Substitution Effects in a VHH Nanobody Modelled Against an Actinomycete Cysteine Methyltransferase

The target is a cysteine methyltransferase from Actinomycetes; the chain shown may be one domain of a longer protein.

Target sequence: MERVREPDEFAERVLDLVERIPPGMVMSYGDVAEYLGEGGPRQVGRVMSLWGGGVPWWRVIRADGSAPPGHEARARAHWREEGTALRGDRVDMRHARWPGP

The binder is a nanobody (VHH) of 119 residues, numbered sequentially along the chain shown rather than by an antibody scheme.

Starting nanobody sequence: QVQLVESGGGLVQAGGSLRLSCAASGSIGRILQMGWYRQAPGKQRELVATINSRGEIYYADSVKGRFTISRDNAKNTVYLQMNSLKPEDTAVYYCRHVMERGDDGIPYWGQGTQVTVSS

The predicted pose of the binder on its target:
Amino acid sequence: MERVREPDEFAERVLDLVERIPPGMVMSYGDVAEYLGEGGPRQVGRVMSLWGGGVPWWRVIRADGSAPPGHEARARAHWREEGTALRGDRVDMRHARWPGP
Amino acid sequence: QVQLVESGGGLVQAGGSLRLSCAASGSIGRILQMGWYRQAPGKQRELVATINSRGEIYYADSVKGRFTISRDNAKNTVYLQMNSLKPEDTAVYYCRHVMERGDDGIPYWGQGTQVTVSS
Repeated sequence: MERVREPDEFAERVLDLVERIPPGMVMSYGDVAEYLGEGGPRQVGRVMSLWGGGVPWWRVIRADGSAPPGHEARARAHWREEGTALRGDRVDMRHARWPGP
Repeated sequence: QVQLVESGGGLVQAGGSLRLSCAASGSIGRILQMGWYRQAPGKQRELVATINSRGEIYYADSVKGRFTISRDNAKNTVYLQMNSLKPEDTAVYYCRHVMERGDDGIPYWGQGTQVTVSS
């Protein structure tokens, strides 16, 4: 009998990486895909949309430093509490970007 | 005008301990995060430890269990207790504060303090 691997192995890898992003640091969707060597920003975005509510989702953002649509105020509250470097309503990606473990 | 001044660096034998301090002075805004970074020769500056306004703490994997970050909010000072030091910990250690400036969160850096761990 052949052992079947769990569905969503990519999703598990995304969520596991997001859990390790330090408070006050961020990755873009593309940064996550690049670190994992699999998928792209769209696929990471889909994982975050479907299962991201249980991880520090505000640490995964657009490359321009903006929050996921519809969650701007909640993301900004988390960023301020964590001391994330900010320029106005966006994360300052030059100072807050985490390269991965 | 903000000044961050590190102290407590020096030369220590492997297995030893050092305690770093970093005091902020000048036009101090609300401090959102305090932290320590380090840079060894020929390497990129790396995050070591942070503590935010809620007291949430982060440590890099390479220092977990050996280093302890703490703060004294009344003195705008962050500390790094470094135990069980290894030659790989040799670096210039920089403190960093992120301060609220209007809608911005602006990082400020100290000048750095040298830590050298001999075998």

The site on the target combines helical residues (R20, R59, R80, E81, E82, H95) with two loop stretches, P22 to M25 and G83 to G88, and W98. It is therefore mixed in character: acidic at E81 and E82, basic at the arginines, nonpolar at P22 and P23, and rich in exposed backbone around G83 to G88.

In the starting model, CDR1 of the binder contributes Q33, whose side chain hydrogen-bonds to the backbone of target E82. CDR2 places N52 against E82, R54 in a salt bridge with E81, and E56 and Y58 on P23. CDR3 supplies R96, which reaches the backbone of H95, E100, which pairs with R80, and G105, which shares a backbone-backbone hydrogen bond with L86. The structures are predicted, and each effect below was inferred by comparing a structure prediction model's interface scores between designs; nothing was measured in the laboratory. "The parent" is the best design so far, beginning with the starting nanobody.

1. The first variant carries G102S, in CDR3 of the binder. The modelled interface deteriorates sharply, and the parent is unchanged. G102 lies near target R80 with only marginal contact, while S102 is not placed with confidence, so its contacts cannot be read. Glycine is uniquely flexible, and the loop may depend on that freedom here.

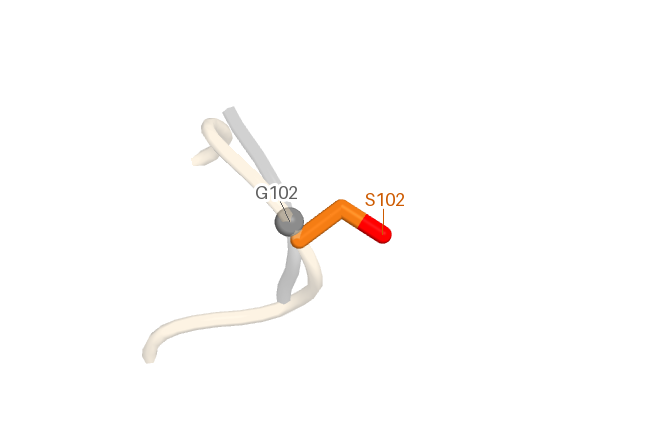
Close-up of G102S, with the old side chain in gray and the new one in orange; target residues would be blue, but none is close enough to be drawn. The close-ups each come from a single predicted structure, whose polar contacts are dashed; the discussion ignores those that don't recur across predictions.

2. The next variant carries D103W, one position further along CDR3. It strongly underperforms the parent in silico and is set aside. D103 only grazes R80, L86 and G88 of the target, whereas W103 lies firmly against R80. Elsewhere, binder E56 loses its contact with P23. The large aromatic ring gains a contact of its own, but its bulk probably disturbs the surrounding fit.

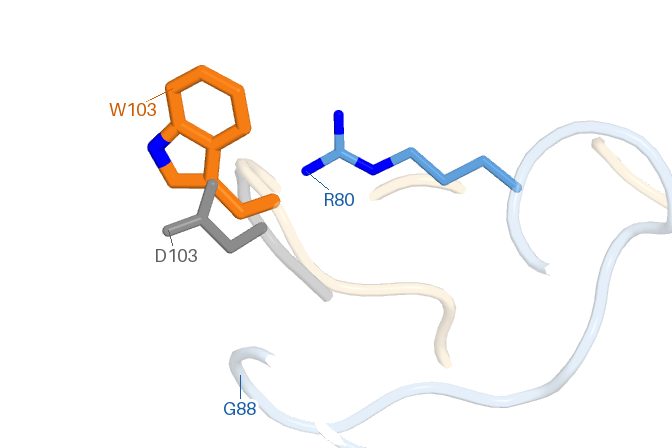
Close-up of D103W, with target residues R80 and G88.

3. L32H changes a CDR1 residue of the binder. Predicted affinity is much lower, and the parent stays in place. L32 makes light contact with the target's R80, E81, E82 and G83; the position of H32 is too uncertain to interpret. A plausible reason is the exchange of a greasy side chain for a polar one that can carry positive charge.

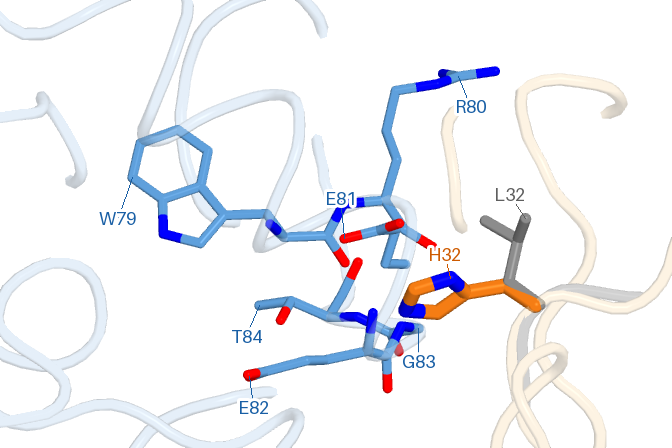
Close-up of L32H, the variant laid onto the earlier design's pose, with target residues W79, R80, E81, E82, G83 and T84.

4. G102V returns to the CDR3 glycine, this time with a branched hydrophobic side chain. Computed binding goes down by a large margin, so the parent keeps G102. The slight approach to R80 is replaced by a residue the model cannot place reliably. As with serine, the loss of glycine's flexibility is a reasonable suspect.

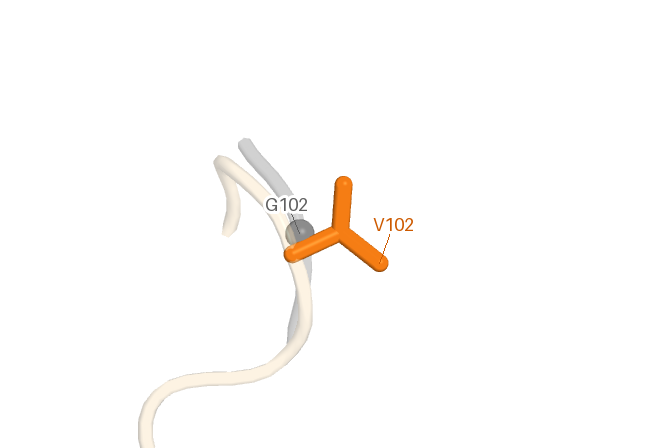
Close-up of G102V; no target residue is close enough to be drawn.

5. E56T replaces an acidic CDR2 residue of the binder with a smaller, neutral one. The substitution is expected to reduce affinity, and the parent does not change. E56 rests on P23 but also sits near E82, a residue of like charge; T56 holds no lasting contact with the target. Binder N52 gains a side-chain hydrogen bond to the backbone of E81 but leaves E82, and R96 loses its bond to the backbone of H95. Easing the repulsion apparently does not repay the lost contacts.

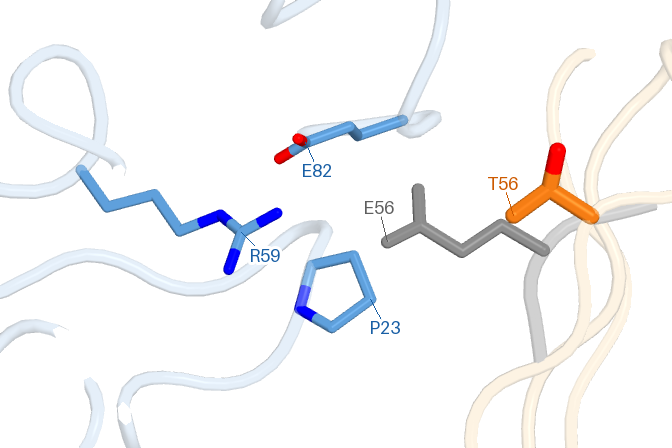
Close-up of E56T, with target residues P23, R59 and E82.

6. R96P alters the start of CDR3. The variant falls far below the parent in predicted affinity and is not carried forward. The side chain of R96 hydrogen-bonds to the backbone of target H95, while P96 has no dependable position in the model. Proline's side chain cannot form such a bond, which probably accounts for part of the loss.

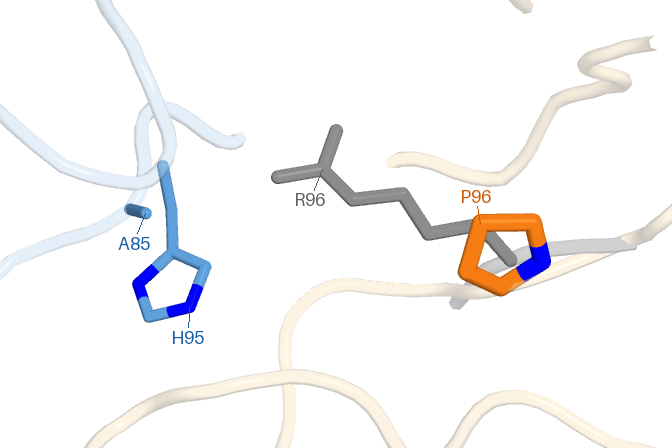
Close-up of R96P, the variant laid onto the earlier design's pose, with target residues A85 and H95.

7. L32V revisits CDR1 with a smaller hydrophobic residue. The modelled interface is essentially unchanged, and the parent retains L32. Where leucine touches R80, E81, E82 and G83 lightly, V32 settles against G83. Both side chains are nonpolar, which may be why the exchange is tolerated.

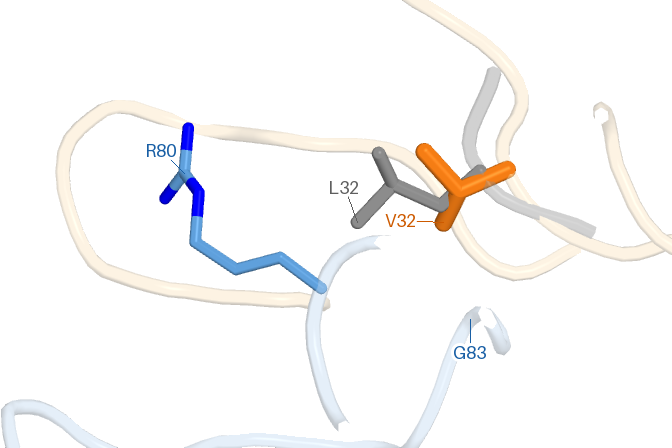
Close-up of L32V, with target residues R80 and G83.

8. G102F puts an aromatic side chain at the CDR3 glycine. It underperforms the parent in silico, and G102 remains. Despite its size, F102 makes no more of R80 than glycine does, a marginal contact in both cases. The added bulk thus buys nothing visible, and the loss again fits a position that prefers glycine's flexibility.

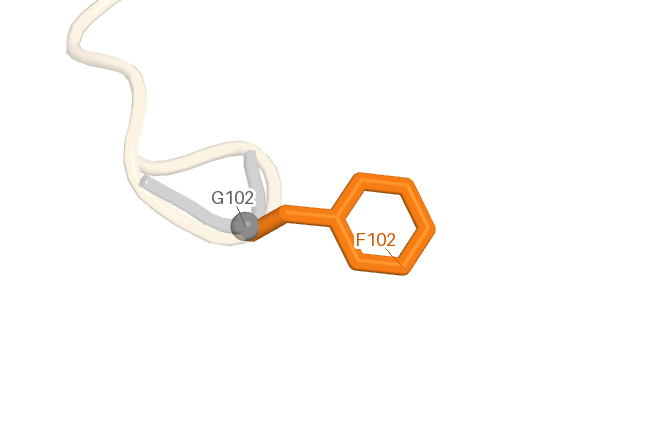
Close-up of G102F; no target residue is close enough to be drawn.

9. R54H modifies the CDR2 arginine of the binder. Computed binding goes down, and the parent is kept. R54 both lies against target E81 and forms a salt bridge with it; H54 keeps the contact but not the salt bridge. The lost charge pairing is a candidate cause, though this variant alone cannot establish it.

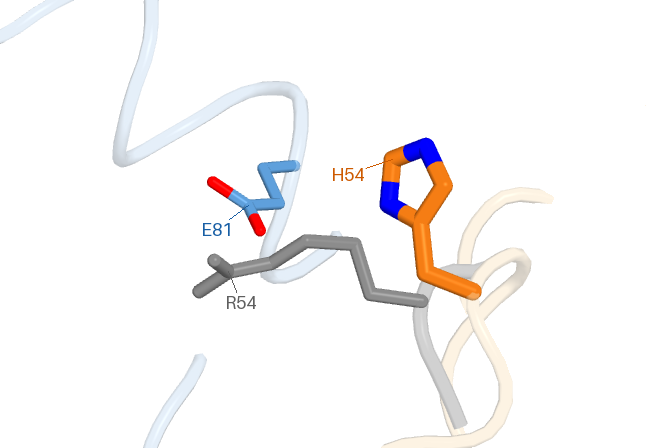
Close-up of R54H, with target residue E81.

10. N52V exchanges a polar CDR2 residue for a hydrophobic one. The modelled interface improves, and this variant becomes the new parent. N52 packs against target E82; V52 keeps that contact and adds P23. In return, binder Q33 gives up its packing on G83. A nonpolar side chain suits a proline surface, which probably explains the benefit.

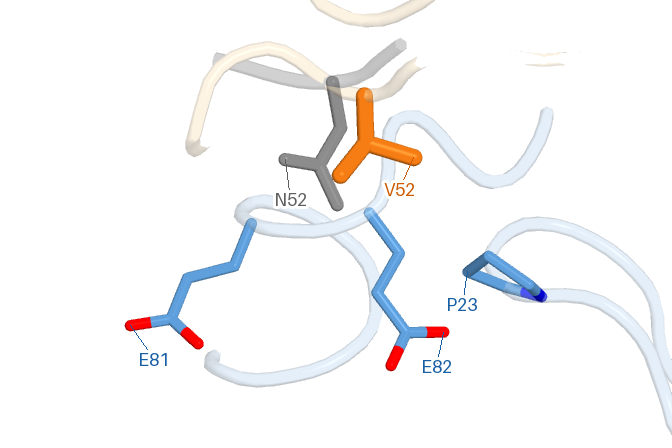
Close-up of N52V, with target residues P23, E81 and E82.

11. S53N, made in the parent that now carries V52, changes the neighboring CDR2 residue. Predicted affinity is about the same, so S53 stays. Serine and asparagine alike make only fleeting contact with target E81. Both are polar and uncharged, and neither seems to matter much to the interface.

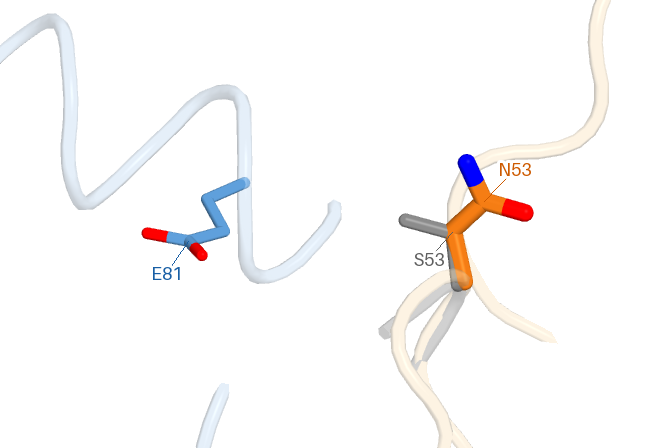
Close-up of S53N, with target residue E81.

12. T50M introduces a longer, more hydrophobic side chain in CDR2. The variant is expected to bind less well than the parent, which remains unchanged. T50 scarcely meets P23, while M50 packs on both P23 and M25. Q33 also gains packing on G83 and a side-chain hydrogen bond to its backbone, and E56 is no longer close to E82. Against this, Y58 leaves P23 and V98 leaves G83. The larger side chain may crowd its neighbors, so that local gains come at their expense.

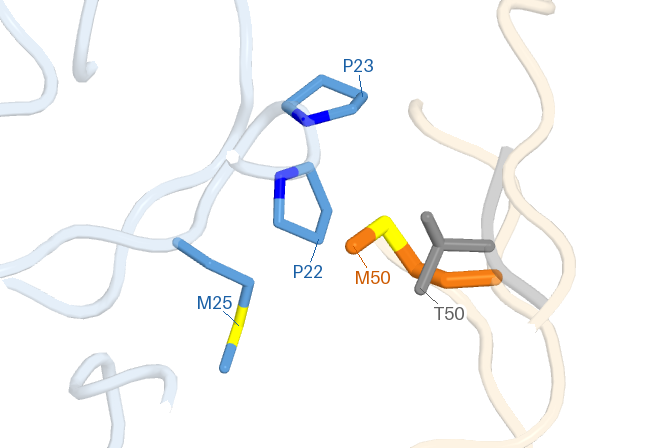
Close-up of T50M, with target residues P22, P23 and M25.

13. Q33N shortens a CDR1 side chain while keeping its amide group. The variant outperforms the parent in silico and replaces it, so N33 now joins V52. Q33 hydrogen-bonds to the backbone of target E82; N33 preserves that bond and also packs on G83. The shorter amide apparently fits closer to the glycine without giving up its polar role.

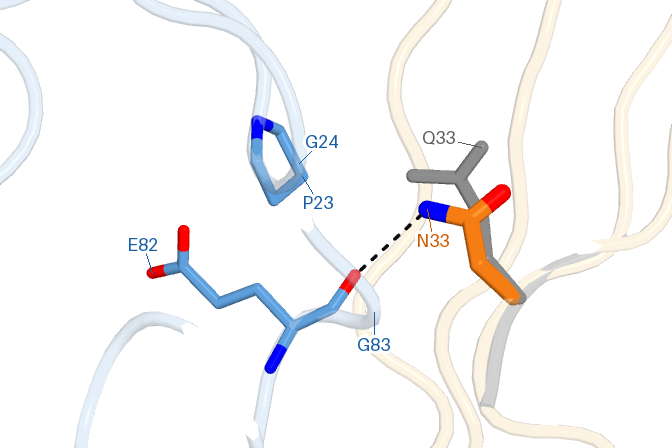
Close-up of Q33N, with target residues P23, G24, E82 and G83.

14. G105V adds a branched hydrophobic side chain in CDR3. Predicted affinity is higher, and the parent now carries V52, N33 and V105. The backbone-backbone hydrogen bond between position 105 and target L86 survives, and V105 also packs on G83, T84, A85 and L86. Binder D103 loses a salt bridge with R76. The new nonpolar contact probably outweighs that loss.

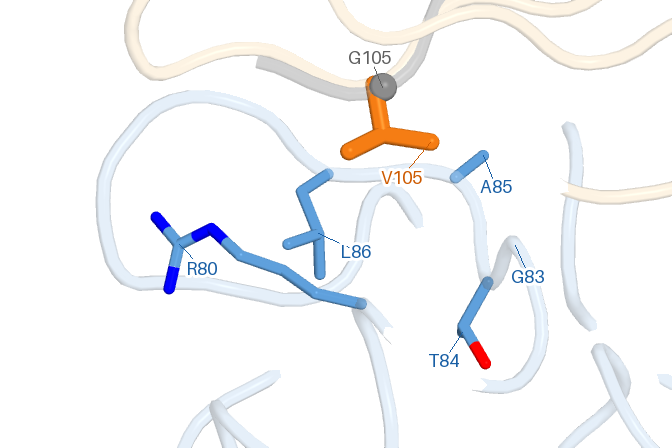
Close-up of G105V, with target residues R80, G83, T84, A85 and L86.

15. R54Q removes the charge from the CDR2 arginine in this newer parent. Computed binding is about level, and R54 is retained. Q54 still packs on target E81, but the salt bridge is gone. Its loss seems to cost little in this setting, perhaps because a charge pair at a surface is partly offset by water.

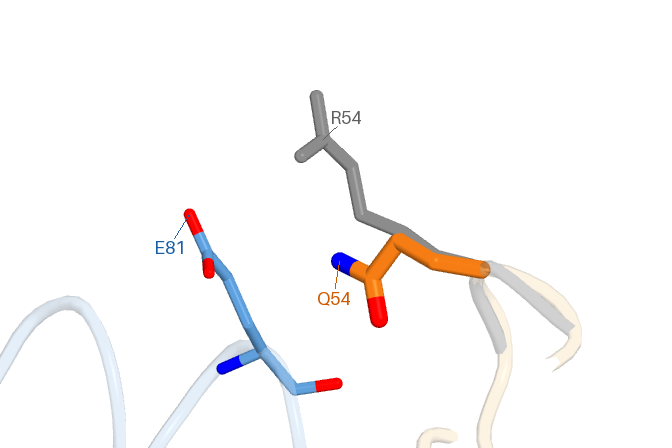
Close-up of R54Q, with target residue E81.

16. R54K keeps the positive charge on a different side chain. The modelled interface neither gains nor loses appreciably, and the parent stands. Like arginine, K54 packs on E81 and forms a salt bridge with it. The similar outcome is what the conserved charge and contacts would suggest.

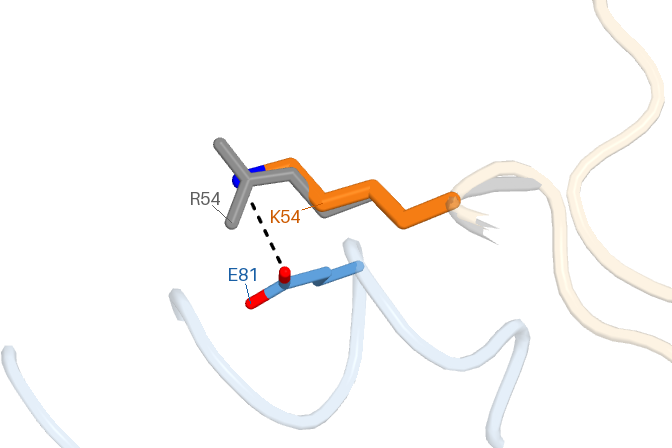
Close-up of R54K, with target residue E81.

17. R54G strips the side chain away altogether. Predicted affinity again matches the parent's, which is left as it was. G54 has no stable contact with the target, so both the packing on E81 and the salt bridge disappear. In this parent, the arginine's visible contacts seem to contribute little to the prediction.

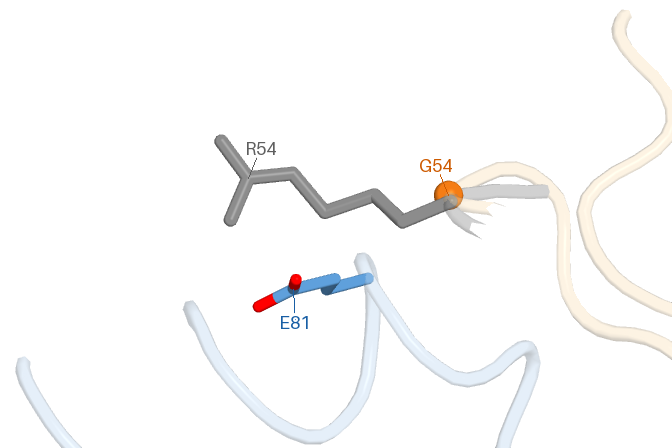
Close-up of R54G, with target residue E81.

The best design is therefore the starting nanobody with N52V + Q33N + G105V, and its modelled interface is far better than that of the starting design.

Final nanobody sequence: QVQLVESGGGLVQAGGSLRLSCAASGSIGRILNMGWYRQAPGKQRELVATIVSRGEIYYADSVKGRFTISRDNAKNTVYLQMNSLKPEDTAVYYCRHVMERGDDVIPYWGQGTQVTVSS

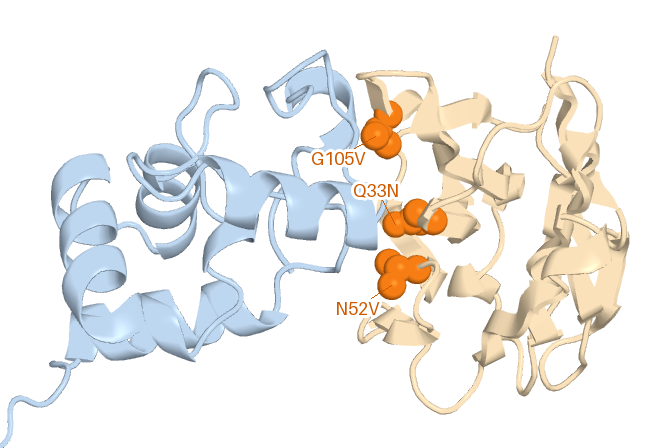
The whole final complex, with the target in pale blue, the binder in pale orange and the side chains that differ from the start as orange spheres.

Taken together, the predictions favor a binder that matches each part of this mixed surface with a different chemistry. Against P23 and E82, position 52 does better with a compact hydrophobic residue, valine, than with asparagine. Bulk is not a general remedy there: methionine at position 50 reaches P23 and M25, yet is predicted to weaken binding. Position 33 calls for a short amide that can hydrogen-bond to the backbone of E82 and still pack on G83. Position 105 favors valine, which covers G83 to L86 while keeping the backbone bond to L86.

Other positions are best left alone. G102 should stay glycine, since serine, valine and phenylalanine all lower predicted affinity. Position 32 accepts leucine or valine but not histidine. R96 is worth keeping for its bond to the backbone of H95, with proline the only alternative tried. E56 outperforms threonine despite its closeness to E82; in the final model it also pairs with R59. Tryptophan at position 103 is best avoided.

Position 54 is less settled. Histidine is worse in the starting design, but glutamine, lysine and glycine are all neutral in the final one, so a salt bridge to E81 does not appear essential. S53 likewise tolerates asparagine. The contacts of L47, Y58, D104 and P107 persist in the final model, but no substitution tests them, so their importance remains open.